Biochemist: The target is the DNA repair protein RecO from Streptococcus thermophilus, with this sequence: MQKLESRGVILFNRNYRENDKLVKIFTKQAGKRMFFVRGGGSGKLSAVIQPLNIAEFMMTVNDEGLSFIEDYSQAESFKEITSDIFKLSYATYLAALTDAAIADGVVDAELFAFLEKTLVLMEEGLDYEILTNIFEIQVLDRFGVRLNFHECVFCHRVGLPFDFSYKFSGLLCPNHYEEDERRSHLDPNVPYLLDRFQGLSFEELRSISVKDEMKRKLRQFIDELYDNYVGIHLKSKKFIDNLNSWGHIMSKEDNAD

The starting design is an 80-residue minibinder: MKLVIYFLDGGDLPSAANVDPYQKANLLEVFRKKGLVLEVDDSLPYGESIVTIPKKYSKEKRKFIASLLDMMFSDNQYED

Predicted complex (target, then binder):
Amino acid sequence: MQKLESRGVILFNRNYRENDKLVKIFTKQAGKRMFFVRGGGSGKLSAVIQPLNIAEFMMTVNDEGLSFIEDYSQAESFKEITSDIFKLSYATYLAALTDAAIADGVVDAELFAFLEKTLVLMEEGLDYEILTNIFEIQVLDRFGVRLNFHECVFCHRVGLPFDFSYKFSGLLCPNHYEEDERRSHLDPNVPYLLDRFQGLSFEELRSISVKDEMKRKLRQFIDELYDNYVGIHLKSKKFIDNLNSWGHIMSKEDNAD
Amino acid sequence: MKLVIYFLDGGDLPSAANVDPYQKANLLEVFRKKGLVLEVDDSLPYGESIVTIPKKYSKEKRKFIASLLDMMFSDNQYED
């Protein structure tokens, strides 16, 4: 049993019994943990424990059994995110991805700073698709996936029109395209952008202007990387994949009775 | 507080989640901003509410609404 105070992001919560909550919080100082919140459905903590909120939490942390939230201060809610179905879906995905990427109790202050900054920038209206792609590339190493987007896997030359090889788990320059007959045939700007994404610190995280056609290529390739190297299937990601169909689905003629 | 979601065509099982007043308000706001009409019955005892997805919506639209609710309120973050 340890009492401490830490900044934390609410990843998700769930109902427990009639009026209580179990709340997954990613804390800067104590890692990601499940907390019990008595009266979380209607008490003084009910608003702050809503998904994606950030606050300074006063907590009792247990390595065995339940941890508890005692109090909070300096709460921030993301009204622009939570009132926009697209931003909400992408932020929910980032929270679920964070939960999947790190074990409970493991301190990861750098990932915390990245998640917090990503949510703040998304709230401010930066491109949530690109912000998500950056986060997805940044988090890969927490899944044990360490890809080099900077140099050819064979000759280590840089600054060339690279393709990607699953066979060698790395980049191929033009002199080595023939090493993999099943190489990805990427637009060379894709690995170029992923190199930039991988090299950003959270302090450097800003708007990066990307044309819609390139966003589509990035989304497709990052999906392939996750399918090949990570293998997780999150409900929030499935919902995002269906968002492209939103306008078509909502315009469909309603059923006759 | 308990939220019960019905697909009134008889072919789908109802979805249910216990929500607090804050979760209920957020749910209704998200749907309102997208022009979705949900039926809300607040007459149940103990502050419970029933939210119903009207059967008049297409099957695809009801499935999309159901997946949104599943994303928002599921205890399990992973696909089955």
């Amino acid at each position: 049993m340890q009492k401490l105070e830490s900044r934390g992001v609410i990843l998700f919560n769930r109902n427990y019994r009639e009026n209580d909550k179990l709340v997954k919080i990613f804390t800067k100082q104590a890692g990601k943990r499940m907390f019990f919140v008595r009266g979380g459905g209607s008490g003084k903590l009910s608003a702050v424990i809503q998904p994606l909120n950030i606050a300074e939490f006063m907590m009792t942390v247990n390595d065995e059994g339940l941890s508890f939230i005692e109090d909070y201060s300096q709460a921030e809610s993301f009204k622009e995110i939570t009132s926009d179905i697209f931003k909400l879906s992408y932020a929910t995905y980032l929270a679920a991805l964070t939960d999947a990427a790190i074990a409970d109790g493991v301190v990861d202050a750098e990932l915390f700073a990245f998640l917090e900054k990503t949510l703040v920038l998304m709230e401010e209206g930066l491109d949530y698709e690109i912000l998500t792609n950056i986060f997805e590339i940044q988090v890969l190493d927490r899944f044990g996936v360490r890809l080099n987007f900077h140099e050819c896997v064979f000759c280590h030359r840089v600054g060339l029109p690279f393709d990607f090889s699953y066979k060698f788990s790395g980049l191929l320059c033009p002199n080595h395209y023939e090493e993999d007959e099943r190489r990805s045939h990427l637009d060379p700007n894709v690995p170029y952008l992923l190199d930039r994404f991988q090299g950003l610190s959270f302090e450097e995280l800003r708007s990066i202007s990307v044309k819609d056609e390139m966003k589509r290529k990035l989304r497709q390739f990052i999906d392939e990387l996750y399918d090949n190297y990570v293998g997780i299937h999150l409900k929030s990601k499935k919902f995002i994949d269906n968002l492209n169909s939103w306008g078509h689905i909502m315009s469909k003629e309603d059923n006759a009775d | 507080m308990k939220l019960v979601i019905y697909f009134l065509d008889g072919g789908d099982l109802p979805s249910a989640a216990n929500v607090d007043p804050y979760q209920k308000a957020n749910l209704l706001e998200v749907f309102r901003k997208k022009g979705l009409v949900l039926e809300v019955d607040d007459s149940l005892p103990y502050g419970e509410s029933i939210v119903t997805i009207p059967k008049k919506y297409s099957k695809e639209k009801r499935k999309f609404i159901a997946s949104l609710l599943d994303m928002m309120f599921s205890d399990n973050q992973y696909e089955d």

Where do the two meet?

Structural biologist: The binder's second helix lies across a hydrophobic patch formed by RecO's Ile85, Phe239, Trp246 and Ile249, with its first helix alongside, near RecO's Ser83. Its first strand and the following loop meet a polar region around the target's Asn15, Lys21 and Gln50, and its tail runs beside target residues His233 to Lys235. All the structures and effects we discuss are computed, from predicted complexes assessed at the interface, and none is measured.

Biochemist: What does the first candidate, Leu68→Phe, do?

Structural biologist: It is predicted to boost binding greatly, and it becomes the parent sequence, the best so far and the basis for further substitutions. Position 68 is in the second helix, where both leucine and phenylalanine touch RecO's Ile85 and Phe239. The binder's Lys63 also gains a contact with the target's Trp246. Since position 68 keeps the same partners, I infer that the larger aromatic ring fills the hydrophobic space between them better.

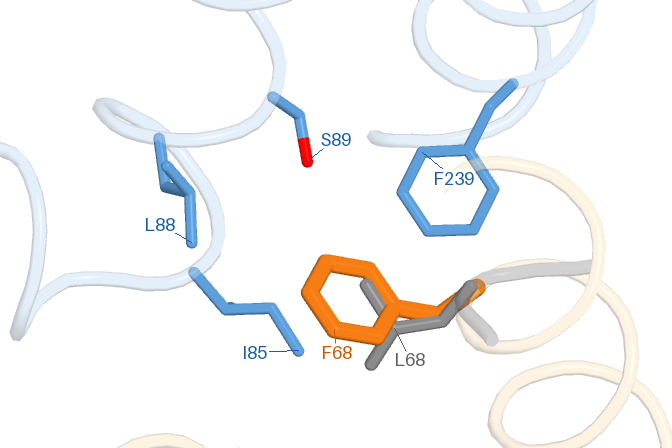
Leu68→Phe, with the old side chain in gray, the new one in orange, and RecO's Ile85, Leu88, Ser89 and Phe239 in blue. Only one of the repeated predictions is pictured each time, with dashes for its possible hydrogen bonds; the text follows the consensus of the predictions, so the two can differ.

Biochemist: How about Val19→Gln + Gln77→Trp?

Structural biologist: That pair is predicted to diminish binding, so neither is kept. In the tail, Gln77 touches RecO's Phe12 and Ala96, hydrogen-bonds to Asp99 and pairs backbone to backbone with Lys235. Tryptophan holds none of these contacts. In the first strand, Val19 grazes the target's Asn15, while glutamine finds no lasting partner. The whole binder also shifts. The bulky indole may not fit where glutamine sits, but the two substitutions come together, so I cannot blame either alone.

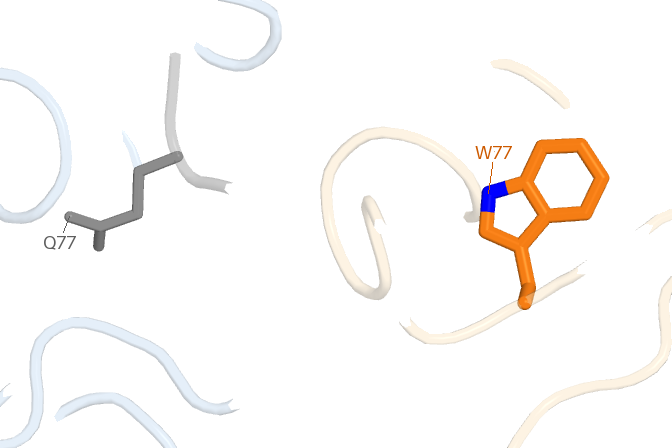
Gln77→Trp, with the old binder overlaid on the new pose and no RecO residue near enough to draw.

Biochemist: And Glu48→Tyr?

Structural biologist: This one is predicted to boost binding, and it joins the parent sequence. Neither residue at this loop position touches RecO consistently, so direct contacts don't explain the gain. Elsewhere, the binder's Lys34 gains a contact with RecO's Trp246, and the backbones of its Lys55 and Lys56 hydrogen-bond to RecO's Asn255, while some other contacts drop away.

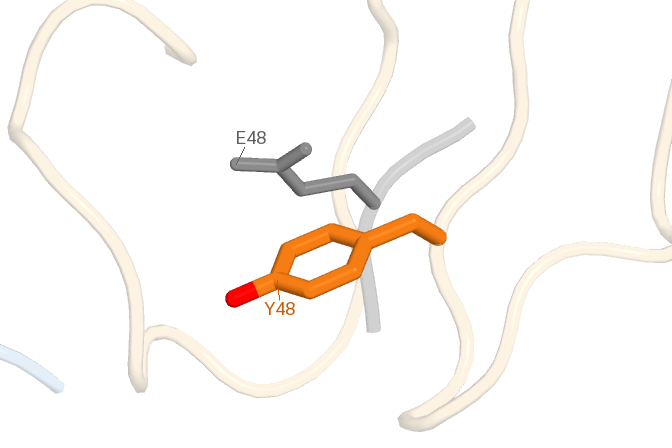
Glu48→Tyr, with no RecO residue close enough to show.

Biochemist: What happens with Phe68→Leu in this background?

Structural biologist: Restoring leucine is predicted to diminish binding sharply, so Phe68 stays. The ring rests against RecO's Ile85 and Phe239, whereas the leucine candidate cannot be placed reliably on the target. That leaves no new contacts to interpret, but the comparison favors phenylalanine in both directions.

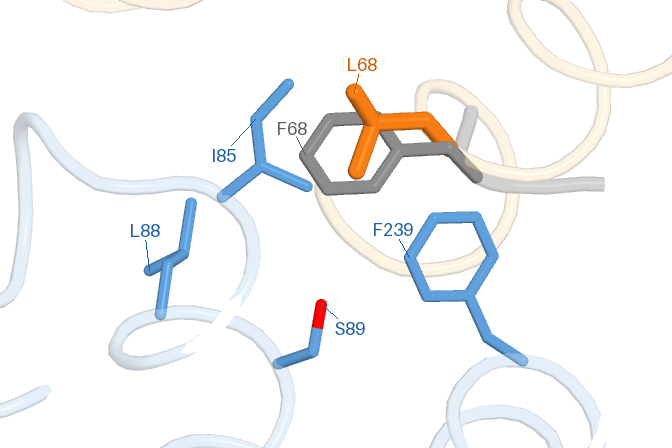
Phe68→Leu beside RecO's Ile85, Leu88, Ser89 and Phe239.

Biochemist: What about Val30→Ile?

Structural biologist: It is predicted to diminish binding, and valine remains. Val30, in the first helix, lies against RecO's Ser83, while isoleucine meets Thr82 and Ile85 instead. The binder's nearby Lys34 loses its contacts with the target's Phe86 and Trp246. Perhaps even one extra carbon disturbs how this helix sits.

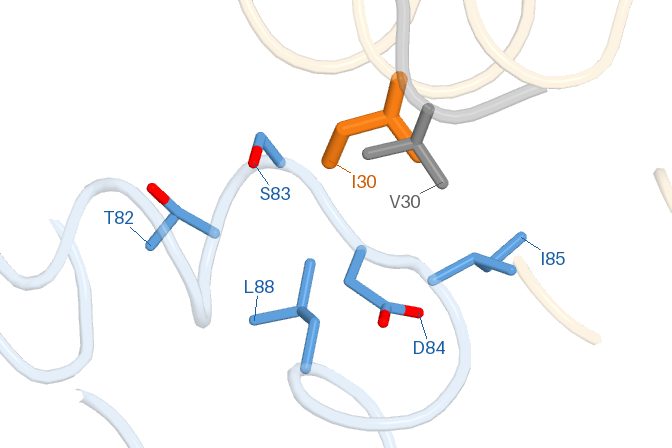
Val30→Ile beside RecO's Thr82, Ser83 and Ile85.

Biochemist: How does Lys61→Glu fare?

Structural biologist: The charge reversal is predicted to diminish binding and is set aside. From the second helix, Lys61 touches RecO's Met250 and forms a salt bridge with Asp254. Glutamate makes neither contact and touches the target's Ile249 instead. This stretch of RecO is acidic, so a positive side chain probably suits it better than a negative one.

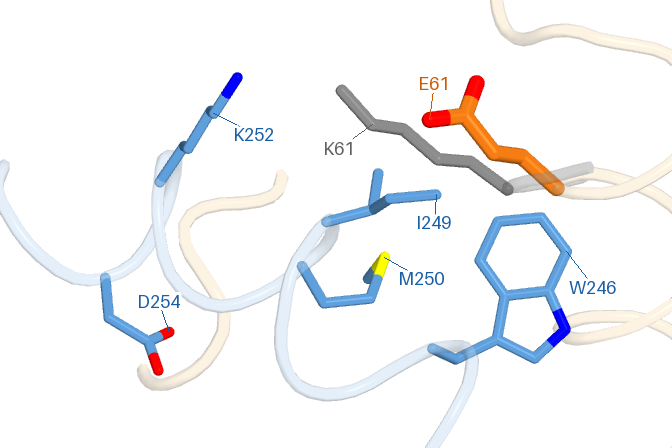
Lys61→Glu near RecO's Ile249, Met250 and Asp254.

Biochemist: And Gly11→Arg?

Structural biologist: Arginine there is predicted to diminish binding, so the parent sequence keeps glycine. Neither residue in this loop has a stable partner on RecO. Contacts rearrange elsewhere, including loss of the bonds to the target's Asn255, but they offer no clear cause. The loop might need the backbone freedom that glycine allows.

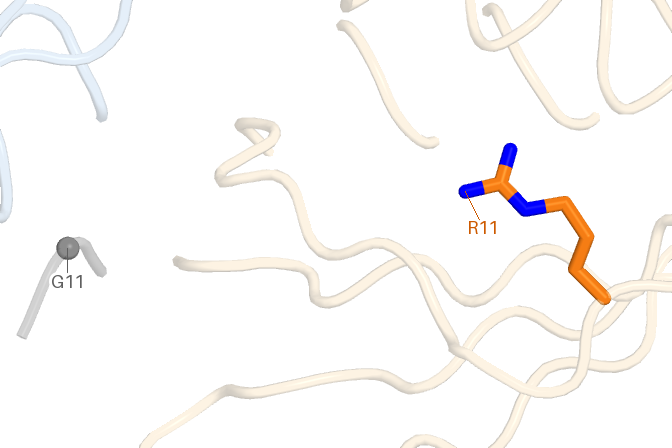
Gly11→Arg, with the old binder overlaid on the new pose and no RecO residue within drawing range.

Biochemist: What comes of Asn18→Ile + Lys34→Ile?

Structural biologist: Together they are predicted to boost binding greatly, and both are carried forward. In the first strand, Asn18 only brushes RecO's Asn15, whereas Ile18 hydrogen-bonds to it through the backbone. In the first helix, Lys34 touches the target's Ile85, Phe86 and Trp246, and Ile34 retains just Ile85. Isoleucine favors strand geometry, which may steady position 18, and at 34 it removes a charge beside a hydrophobic surface. Either or both could account for the gain.

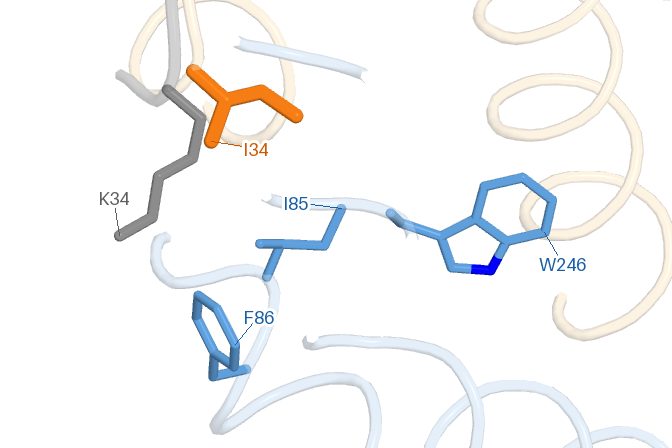
Lys34→Ile beside RecO's Ile85, Phe86 and Trp246.

Biochemist: What does Tyr48→Ser do?

Structural biologist: Predicted binding is about the same, so tyrosine stays. In the current parent sequence, Tyr48 reaches RecO's Asn19 and Gly41, while serine only skims Glu18. Those ring contacts appear dispensable. The earlier gain at this position may have come from removing glutamate, whose charge could be unwelcome near the target's Glu18.

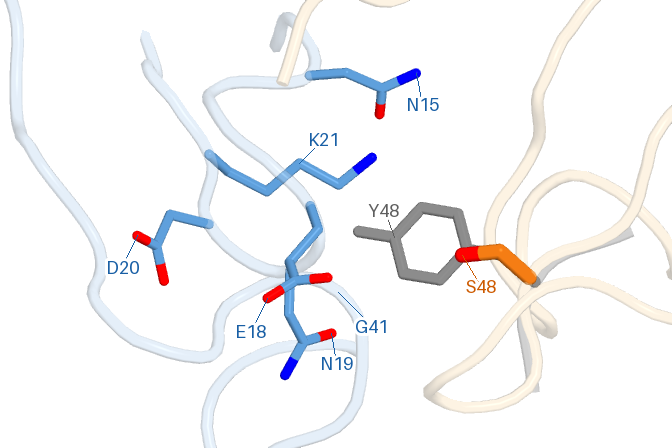
Tyr48→Ser near RecO's Glu18, Asn19 and Gly41.

Biochemist: How about Leu3→Asn?

Structural biologist: The substitution is predicted to boost binding and enters the parent sequence. Leu3, in the binder's opening loop, simply touches RecO's Asn15. Asparagine contacts both Arg14 and Asn15 and hydrogen-bonds to the latter's backbone. New hydrogen bonds also link the binder's Lys2 to RecO's Asn15, and the binder's Asn26 to RecO's Thr82. An amide likely suits this polar strand because it can bond to exposed backbone, which leucine's side chain cannot.

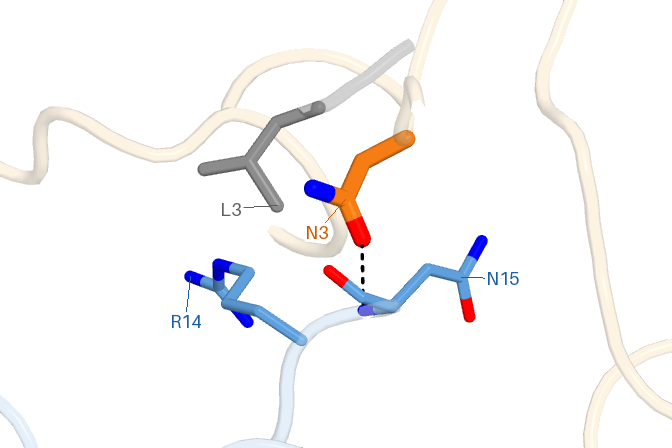
Leu3→Asn beside RecO's Arg14 and Asn15, with the old binder overlaid on the new pose.

Biochemist: And Tyr48→Leu?

Structural biologist: It is predicted to leave binding essentially unchanged and isn't adopted. Leucine gives up tyrosine's contacts with RecO's Asn19 and Gly41 for a glancing one with Glu18. Aromatic, small polar and aliphatic residues all serve here, which fits the idea that losing the negative charge is what matters.

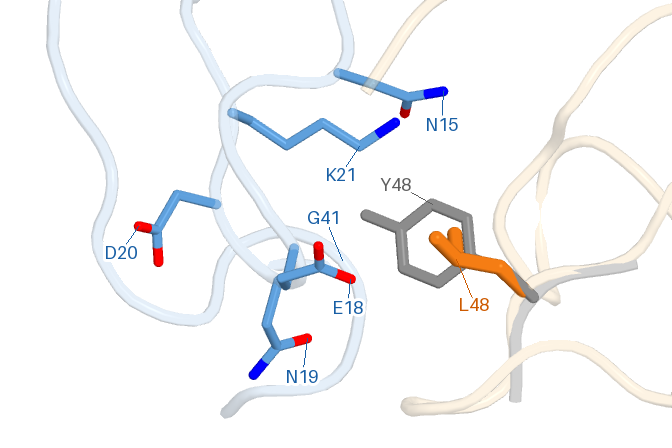
Tyr48→Leu near RecO's Glu18, Asn19 and Gly41.

Biochemist: What is the effect of Phe64→Leu?

Structural biologist: Binding is predicted to hold about level, and Phe64 is retained. From the second helix, its ring contacts RecO's Ile85, Phe239, Leu243 and Trp246. Leucine keeps Phe239 and Trp246 and exchanges the others for Ile249 and Met250. This part of the patch seems broad enough to accept different hydrophobic shapes, unlike the spot facing position 68.

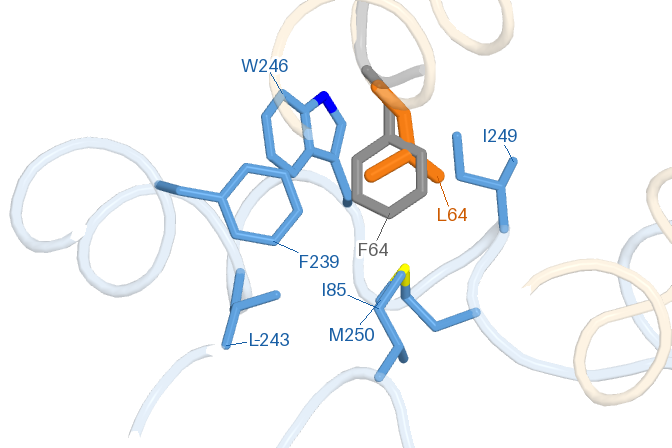
Phe64→Leu among RecO's Ile85, Phe239, Leu243, Trp246, Ile249 and Met250.

Biochemist: And Phe64→Tyr?

Structural biologist: Again, little change in binding is predicted, and the parent sequence stands. Tyrosine leans on RecO's Trp246 and Ile249, giving up Ile85, Phe239 and Leu243. All three residues at position 64 touch the target's Trp246, so covering that area may be enough.

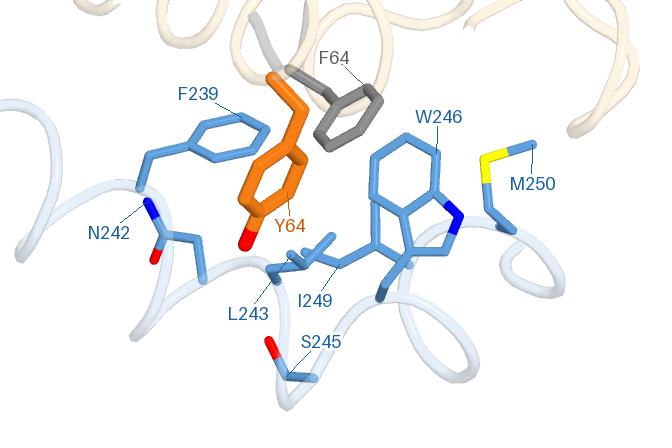
Phe64→Tyr near RecO's Phe239, Leu243, Trp246 and Ile249.

Biochemist: What about Lys2→Tyr?

Structural biologist: The candidate is predicted to bind about as well as the parent sequence, so lysine stays. Both residues in this loop hydrogen-bond to RecO's Asn15 through their own backbone, which is probably why the side chain matters little.

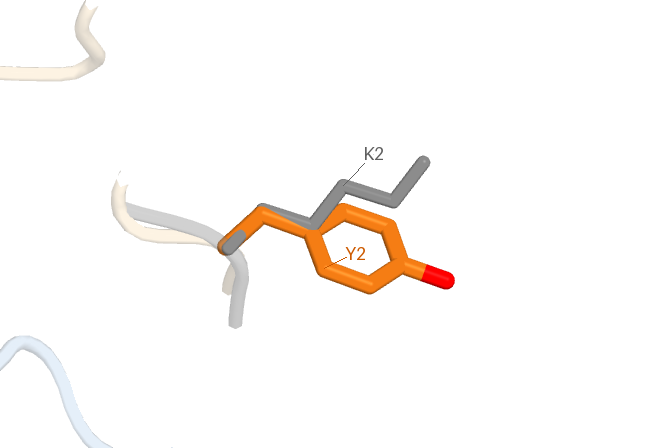
Lys2→Tyr, with no RecO residue near enough to be drawn.

Biochemist: How does Gln77→Pro turn out?

Structural biologist: It makes no appreciable difference to predicted binding and is not kept. Proline loses glutamine's contacts with RecO's Phe12, Ala96 and Asp99 but preserves the backbone pairing with Lys235. The tryptophan candidate loses that pairing too, which suggests the backbone matters most here, although that candidate also changes position 19.

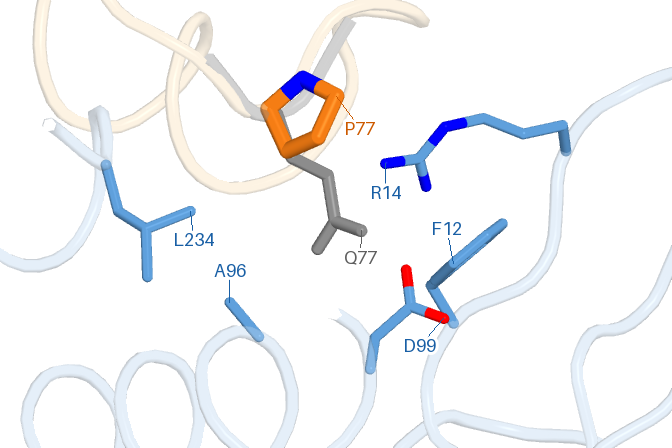
Gln77→Pro near RecO's Phe12, Ala96, Asp99 and Leu234.

Biochemist: Which design comes out best overall?

Structural biologist: The one carrying Leu3→Asn + Asn18→Ile + Lys34→Ile + Glu48→Tyr + Leu68→Phe. This combination is predicted to boost binding greatly over the start, and its interface is modelled with confidence.

Its sequence is: MKNVIYFLDGGDLPSAAIVDPYQKANLLEVFRKIGLVLEVDDSLPYGYSIVTIPKKYSKEKRKFIASFLDMMFSDNQYED

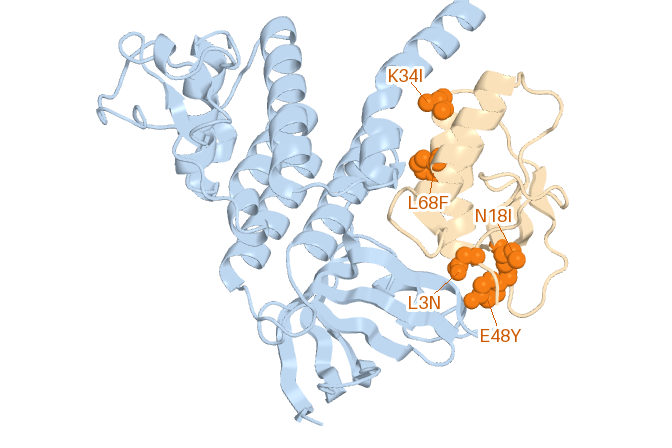
The whole final complex, with RecO in pale blue, the binder in pale orange and the side chains that differ from the start as orange spheres.

Biochemist: So what does RecO want from a binder?

Structural biologist: The predictions favor a hydrophobic helix face over RecO's Ile85, Phe239 and Trp246. On the binder, position 68 strongly prefers phenylalanine to leucine, while 64 accepts phenylalanine, leucine or tyrosine. Isoleucines at 18 and 34 are favored as a pair. Around that core, the models favor hydrogen bonds involving backbone: asparagine at 3 reaching the target's Asn15, and a tail that stays paired with the target's Lys235, with glutamine or proline at 77. They also prefer lysine at 61, facing RecO's acidic Glu253 and Asp254, and an uncharged residue at 48.

They argue against glutamate at 48 or 61, isoleucine in place of Val30, arginine in place of Gly11, and glutamine at 19 combined with tryptophan at 77.